Target, a Tyr recombinase domain-containing protein from Paenibacillus (possibly a single domain of it): MSRITKDELVLFISDLEKYEDIALLLCTFLGITREELSTLTVNSVLKDDLFLYDRDKTRVFNYNDTSEHQLLRSLLARMNEEEIRNISRNMDERFVRLGELINMKNMTFDYIRASGKEAGTF

Starting binder, a nanobody: QVQLVESGGGSVQAGGSLRLSCAASGQTNRIHTMGWFRQAPGKEREGVAALKVLFGIAYYADSVKGRFTVSLDNAKNTVYLQMNSLKPEDTALYYCAAARYNRREYLPPGVYDYWGQGTQVTVSA

Predicted structure:
């Protein structure tokens, strides 16, 4: 299965209605993990950084000047607490349904994350 | 609640240029798409241009492609319509509109939730 490119991902997410779906796909493509997604709150979202937790470990995701980082920065700044918490909710089911929109039967968290790695986003 | 106020309309000779502004206020962080519309006397309101705010992606009616450009100043919550090479048939009342949700169809007026009062553009031969 061919990997989705950055340009293909951006075009796809630009047509999605819900910010939490846009954020799920974009965060995953940028290398944010399932655990880090599950712990996001409005307090994770800083002006220039995203504060991530993976169990006992923390890291700071620094936005760089790439368009995909600036898009994520702008997107998260527009989202309320409920939307941010919903980014990870039922993600596997949502990946399946989002994949159906582009006739991709095997769109998964792992597929999108691997695509991001191949694109060099992390 | 979102309020939209257009400005920059006026009279110009054919071939000239005008820049319209639309200042947005209120809950502007929830706007997905900004649109420009126009209505000439006796005609239906038609979509001219649209901008998906988060993505910076712009769309244009065929009649204005290459002549009109839509842009956004996020710091001022203001969308602009730069109109170049104006023709008498561009004469109309121009409206700014905003949609809270993404719609695949962005030129039909029915997909927009908020509207400005309009600003007149008159292009003389």
């Amino acid at each position: 299965m061919s990997r989705i490119t950055k340009d293909e991902l951006v075009l796809f997410i630009s047509d999605l209605e819900k910010y939490e779906d846009i954020a799920l796909l974009l965060c995953t493509f940028l290398g944010i993990t399932r655990e880090e997604l599950s712990t996001l709150t409005v307090n994770s979202v800083l002006k220039d950084d995203l504060f991530l937790y993976d169990r006992d470990k923390t890291r700071v995701f620094n936005y760089n000047d790439t368009s995909e980082h600036q898009l994520l920065r702008s997107l998260l700044a527009r989202m309320n607490e409920e939307e941010i918490r919903n980014i990870s909710r039922n993600m596997d089911e949502r990946f399946v349904r989002l994949g159906e929109l582009i006739n991709m039967k095997n769109m998964t968290f792992d597929y999108i994350r691997a695509s991001g790695k191949e694109a060099g986003t992390f | 609640q979102v309020q939209l106020v257009e400005s920059g309309g006026g009279s110009v000779q054919a071939g000239g240029s005008l820049r319209l502004s639309c200042a947005a206020s209120g809950q502007t962080n929830r706007i997905h798409t900004m649109g420009w519309f126009r209505q000439a006397p006796g005609k239906e309101r038609e979509g001219v241009a649209a901008l998906k705010v988060l993505f910076g992606i712009a769309y244009y009616a065929d009649s204005v492609k290459g002549r009109f450009t839509v842009s956004l100043d996020n710091a001022k919550n203001t969308v602009y319509l730069q109109m170049n090479s104006l023709k008498p048939e561009d004469t109309a009342l121009y409206y700014c509109a905003a949609a809270r949700y993404n719609r695949r169809e962005y030129l039909p007026p029915g997909v927009y939730d908020y509207w400005g009062q309009g600003t007149q553009v008159t292009v003389s031969a």

The site on the target comprises helix residues V10, I13, S14, D15, Y19, I22, L71, S74, L75, R78 and E83, and loop residues L16, E17, K18 and M79. The nanobody meets it with its three binding loops, CDR1, CDR2 and CDR3. Numbering runs sequentially along each chain and follows no antibody scheme.

Every structure and every change in binding described here is computed, not measured. Each design makes substitutions in the template, meaning the best binder so far, and is compared with it.

## Design 1

Problem: What is your verdict on H32N/V53T/I57T: a help, a hindrance, or neither for binding?

Solution: A predicted hindrance. In the template, H32 of CDR1 grazes target S14, L16 and Y19, while V53 and I57 of CDR2 brush target R78 and S14, respectively. The variant cannot be placed reliably on the target, so no single substitution can be blamed. The template stays.

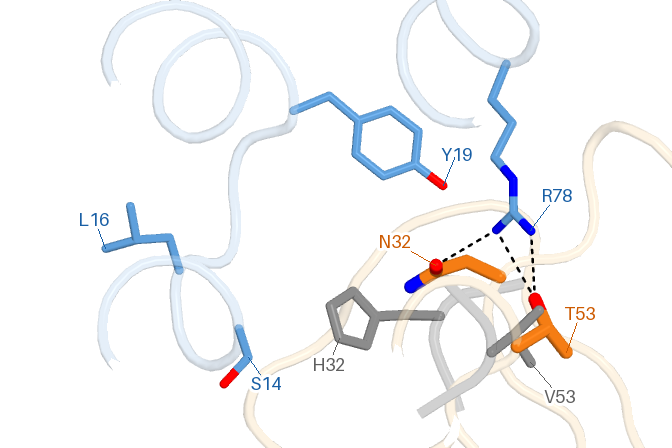
H32N and V53T near target S14, L16, Y19 and R78, with old side chains in gray, new ones in orange and target residues in blue. Only one of the repeated predictions is pictured each time, with dashes for its possible hydrogen bonds; the description keeps to bonds found in a majority of the models.

## Design 2

Problem: Would I31L likely compromise the binder's hold on the target?

Solution: Unlikely; the predicted hold stays about the same. I31 in CDR1 lightly touches target Y19 and R78, and L31 hydrogen-bonds to R78 through its backbone. That bond needs no particular side chain, which may be why exchanging similar hydrophobic residues matters little. It is not adopted.

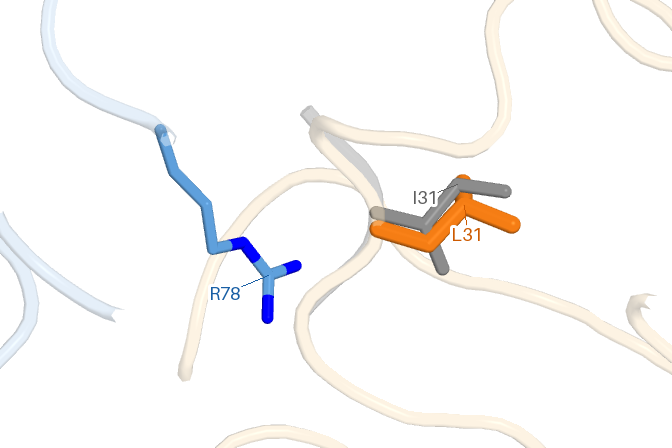
I31L beside target R78.

## Design 3

Problem: What would you expect from T28V/R100G?

Solution: Expect roughly unchanged binding. Position 28 in CDR1 only skims target R78 with either residue, and position 100 in CDR3 makes no lasting contact before or after. Both seem peripheral, and the template stays.

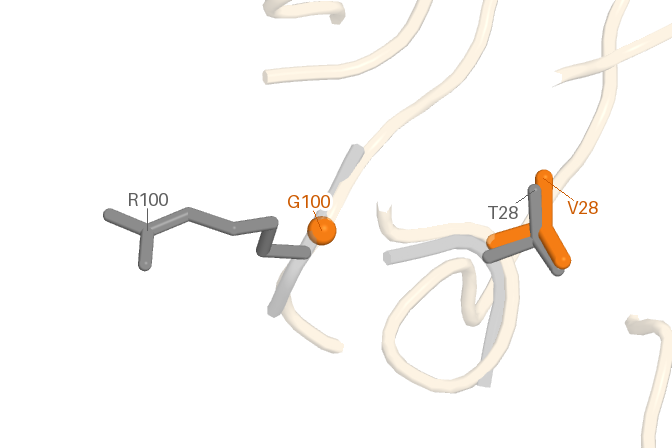
T28V and R100G, with no target residue close enough to draw.

## Design 4

Problem: What happens to binding in the L54P variant?

Solution: It is predicted to fall sharply. L54 in CDR2 rests against target L71, S74 and L75, a largely hydrophobic helical surface. With proline, no dependable complex emerges. Proline probably cannot reach as far as leucine, and its ring may also distort the loop. L54 is kept.

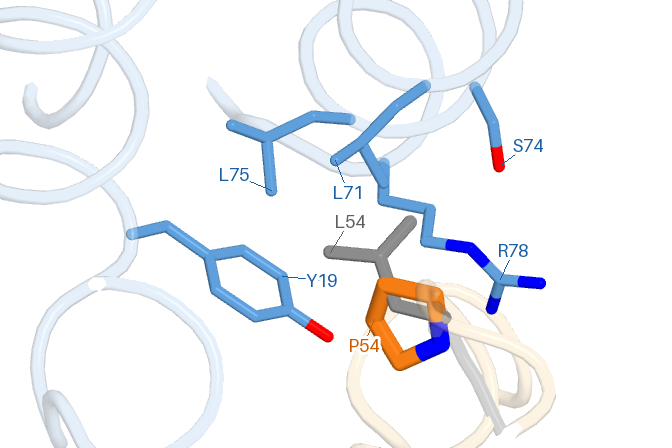
L54P with target Y19, L71, S74, L75 and R78.

## Design 5

Problem: Is L54Y/Y101F a help, a hindrance, or neither?

Solution: A large predicted hindrance, leaving the binder's placement uncertain. Y101 in CDR3 lies against target E17 in the template, and phenylalanine removes only its hydroxyl. Replacing L54 with a bulky, partly polar ring beside target L71 and L75 is the likelier cause, given design 4, although it is not isolated. Neither is kept.

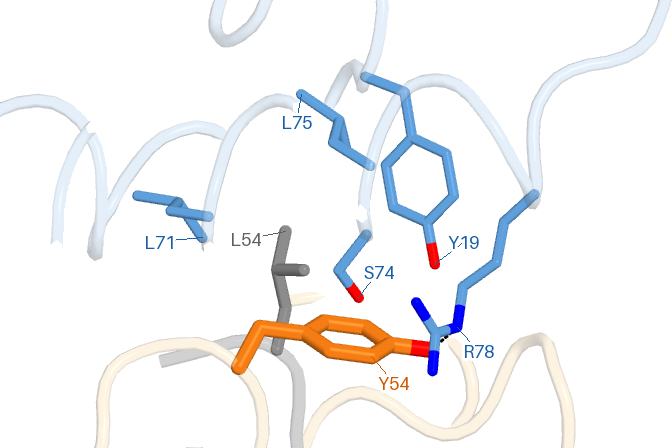
L54Y with target Y19, L71, S74, L75 and R78.

## Design 6

Problem: Would Y101S/R104I likely loosen the binder's hold?

Solution: Unlikely; the modelled hold hardly changes. In CDR3, S101 gives up the tyrosine's packing against target E17, and I104 loses the arginine's faint touch on target D15. Neither contact seems to contribute much in this template, which remains in place.

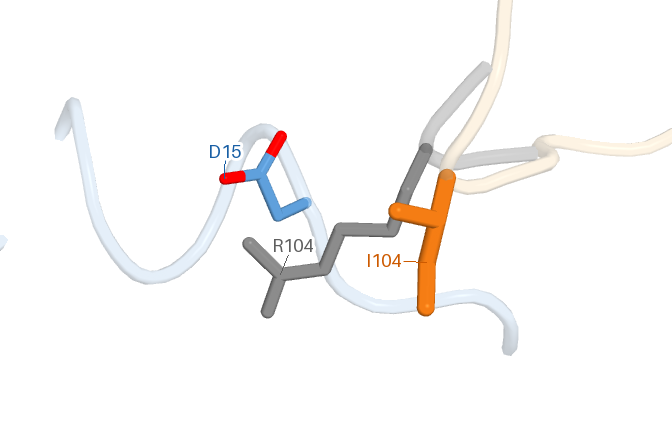
R104I near target D15.

## Design 7

Problem: What would you expect if H32W were applied to the binder?

Solution: Expect stronger binding. Where histidine only grazes target S14, L16 and Y19, tryptophan settles against Y19 and I22. Its larger ring plausibly fills space over these aromatic and aliphatic side chains that histidine leaves open. Binder L54 also gains packing against target R78. This design becomes the template.

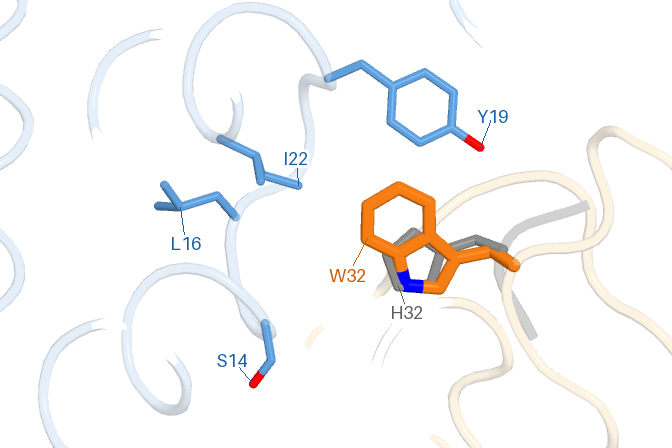
H32W with target S14, L16, Y19 and I22.

## Design 8

Problem: What happens to binding in the T33I/V53T/P108S variant?

Solution: It is predicted to go up. Threonine resembles valine in shape but has a hydroxyl, and T53 turns a glancing contact with target R78 into a hydrogen bond. Meanwhile, binder N29 loses its backbone bond to R78. Positions 33 in CDR1 and 108 in CDR3 make no steady target contact before or after.

The new bond is an appealing explanation, but the three substitutions share the credit, and V53T was also in the weaker-scoring design 1. All three enter the template.

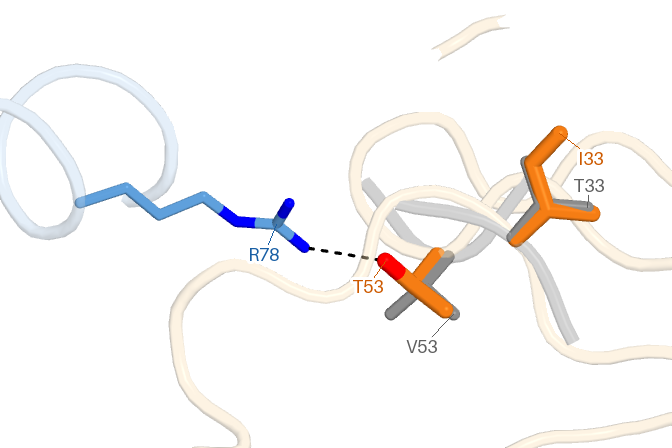
V53T and T33I, with target R78.

## Design 9

Problem: What is your verdict on R104G: a help, a hindrance, or neither?

Solution: A large predicted hindrance. In the current template, R104 forms a salt bridge with target D15, and glycine leaves no contact. The arginine was only loosely engaged in design 6, which may explain why it was replaceable then. Glycine may also make CDR3 floppier. R104 stays.

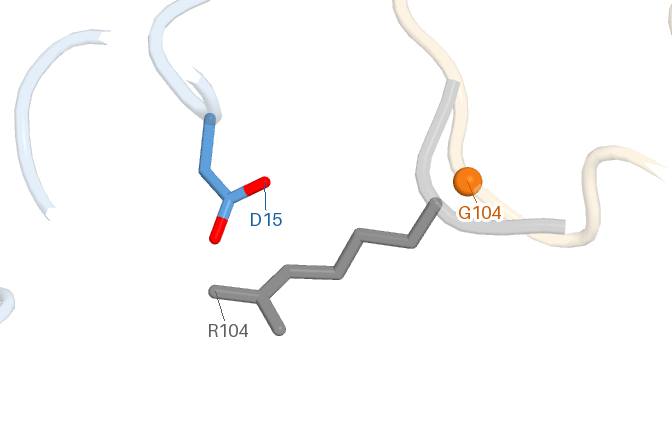
R104G near target D15.

## Design 10

Problem: Would R30P/F55L/R104F likely compromise the binder's hold?

Solution: Yes, the predicted hold is far weaker, with no trustworthy arrangement of the complex. In the template, R30 of CDR1 lies along target Y19, hydrogen-bonds to the R78 backbone and forms a salt bridge with E83. F55 of CDR2 nestles among target I13, S14, I22 and L71, and R104 pairs with target D15. Losing both charges and shrinking F55 could each do harm. Nothing carries forward.

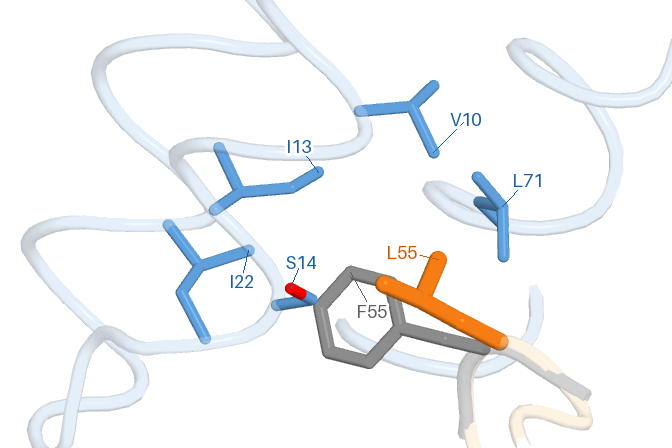
F55L among target V10, I13, S14, I22 and L71.

## Design 11

Problem: What would you expect from T28V/R104G?

Solution: Expect much weaker binding. Position 28 has no steady target contact with either residue, while G104 again forfeits the salt bridge to target D15. R104G alone suffices for a large drop in design 9, and T28V offers no evident rescue. The template stays.

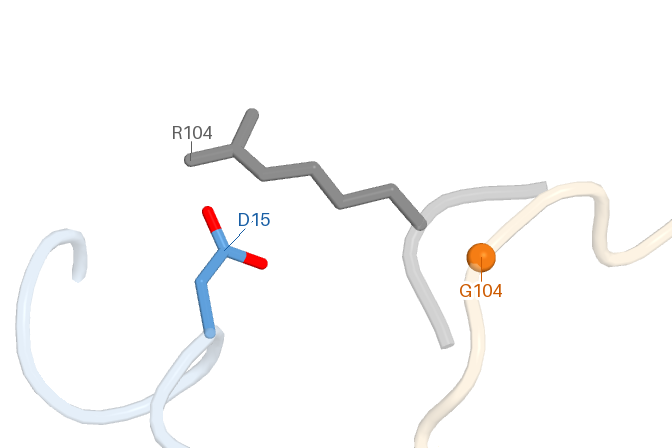
R104G near target D15.

## Design 12

Problem: What happens to binding in the R30F/F55L/Y59H variant?

Solution: It is predicted to drop steeply, and the binder finds no convincing position. Phenylalanine at 30 cannot pair with target E83, and leucine at 55 offers less surface to target I13, I22 and L71. Y59 in CDR2 only brushes target S14 in the template, so the other two are likelier causes. None is kept.

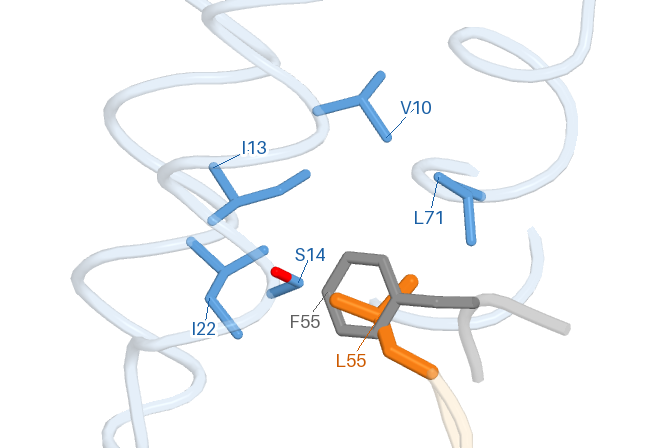
F55L among target V10, I13, S14, I22 and L71.

## Design 13

Problem: Is A99K a help, a hindrance, or neither?

Solution: A large predicted hindrance. Position 99 in CDR3 has no lasting target contact as alanine or lysine, yet binder R30 loses its hydrogen bond to the backbone of target R78. The long lysine may disturb the neighboring loops, though the contacts do not show how. The template is unchanged.

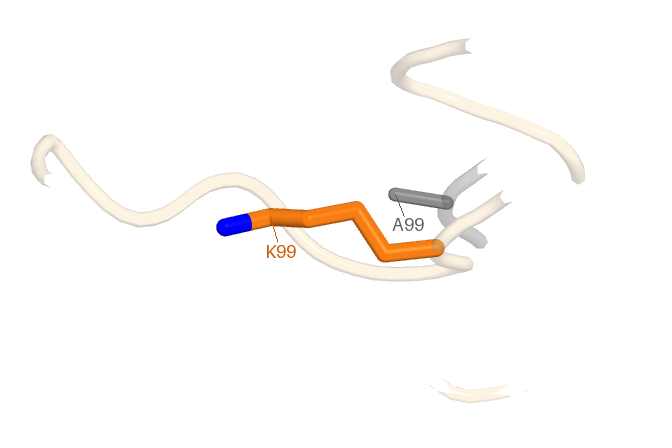
A99K, with no target residue close enough to draw.

## Design 14

Problem: Would R30K/N102R likely weaken the binder's hold?

Solution: Yes, and greatly, according to the prediction. K30 preserves the arginine's contacts with target Y19, R78 and E83. In CDR3, however, N102 hydrogen-bonds to the backbone of target S14 and L16, whereas R102 merely grazes target E17. This points to the loss of a short amide suited to reaching the backbone, although R30K is not tested alone. Neither is adopted.

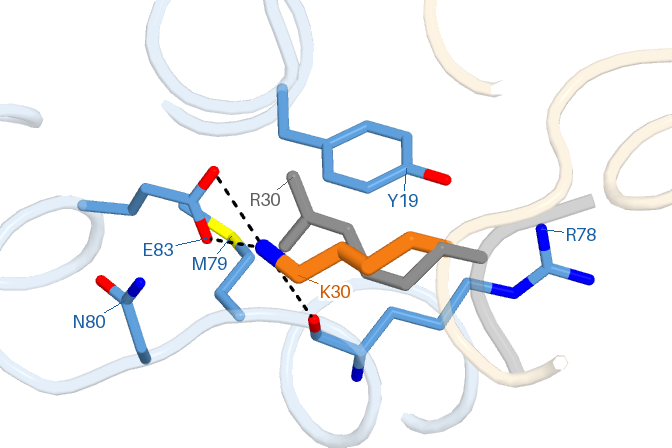
R30K with target Y19, R78, M79, N80 and E83.

## Design 15

Problem: What would you expect if A99K/Y101S were applied to the binder?

Solution: Expect stronger binding. Neither CDR3 position holds a steady target contact before or after, Y101 having already lost its contact with target E17. The visible gain is at binder W32, which now also lies against target E17 and K18.

A99K alone is strongly unfavorable in this same template, so adding Y101S reverses its effect. Perhaps the small serine makes room for lysine and lets the loops resettle. Both substitutions enter the template.

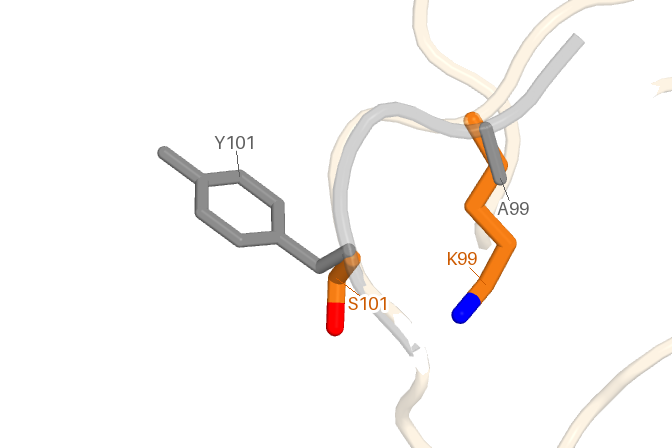
A99K and Y101S, with no target residue close enough to draw.

## Design 16

Problem: What happens to binding in the R30Y/R104Q variant?

Solution: It is predicted to go down a long way. Y30 trades the arginine's contacts with target Y19, R78 and E83 for a light touch on R78. Q104 still brushes target D15 but has no charge for a salt bridge. Binder W32 also loses target E17 and K18. Removing both charge pairs probably accounts for much of the drop, and the template stays.

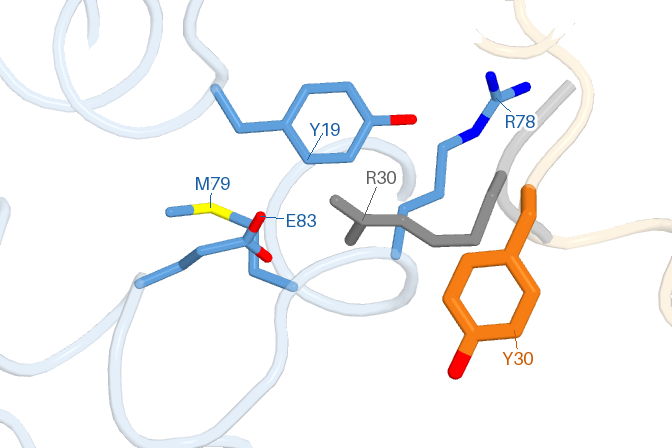
R30Y with target Y19, R78, M79 and E83.

## Design 17

Problem: What is your verdict on T53A/F55H: a help, a hindrance, or neither?

Solution: A large predicted hindrance, with no reliable placement of the binder. Alanine lacks the hydroxyl that T53 offers target R78. Histidine is smaller and more polar than F55, and probably a poorer match for target I13, I22 and L71. Their effects cannot be separated, and neither is kept.

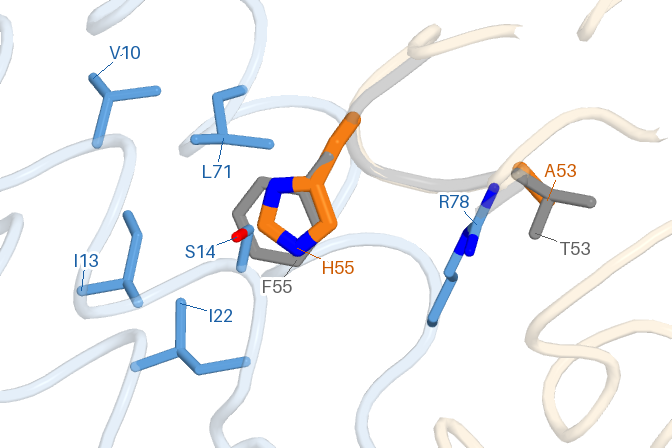
F55H and T53A with target V10, I13, S14, I22, L71 and R78.

## What the target wants

The best binder is design 15: QVQLVESGGGSVQAGGSLRLSCAASGQTNRIWIMGWFRQAPGKEREGVAALKTLFGIAYYADSVKGRFTVSLDNAKNTVYLQMNSLKPEDTALYYCAAKRSNRREYLSPGVYDYWGQGTQVTVSA

It carries H32W/T33I/V53T/A99K/Y101S/P108S. Its modelled interface is confident, and its predicted binding is far better than that of the starting binder.

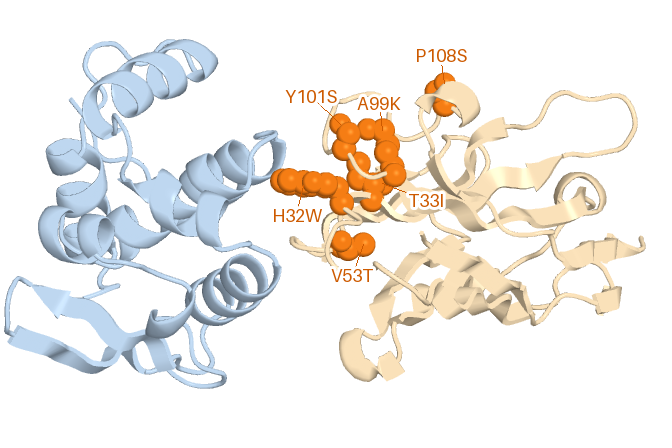
The final complex, with the target in pale blue, the binder in pale orange and side chains that differ from the start as orange spheres.

The predictions favor a hydrophobic core on the binder: a large aromatic W32 against target E17, K18, Y19 and I22; an aliphatic L54 against target L71, S74, L75 and R78; and a nonpolar ring, F55, against target I13, S14, I22 and L71. The evidence is most direct for W32 and L54, since F55 changes only alongside other residues.

Around this core, they favor positive binder residues facing the target's acids: R30 with E83, K52 and R104 with D15, and R103 with E17. K52 and R103 are never varied, so their importance rests on contacts alone. Hydrogen bonds complete the interface, with the binder's T53 and I31 backbone reaching target R78, and its short, polar N102 reaching the backbone of target S14 and L16.

The predictions argue against proline or tyrosine at binder position 54, smaller or more polar residues at 55, a long side chain at 102, and losing the charge at 30 or 104 once its salt bridge has formed. Positions away from the target also need care: K99 is favored alongside S101 and should be avoided alongside Y101.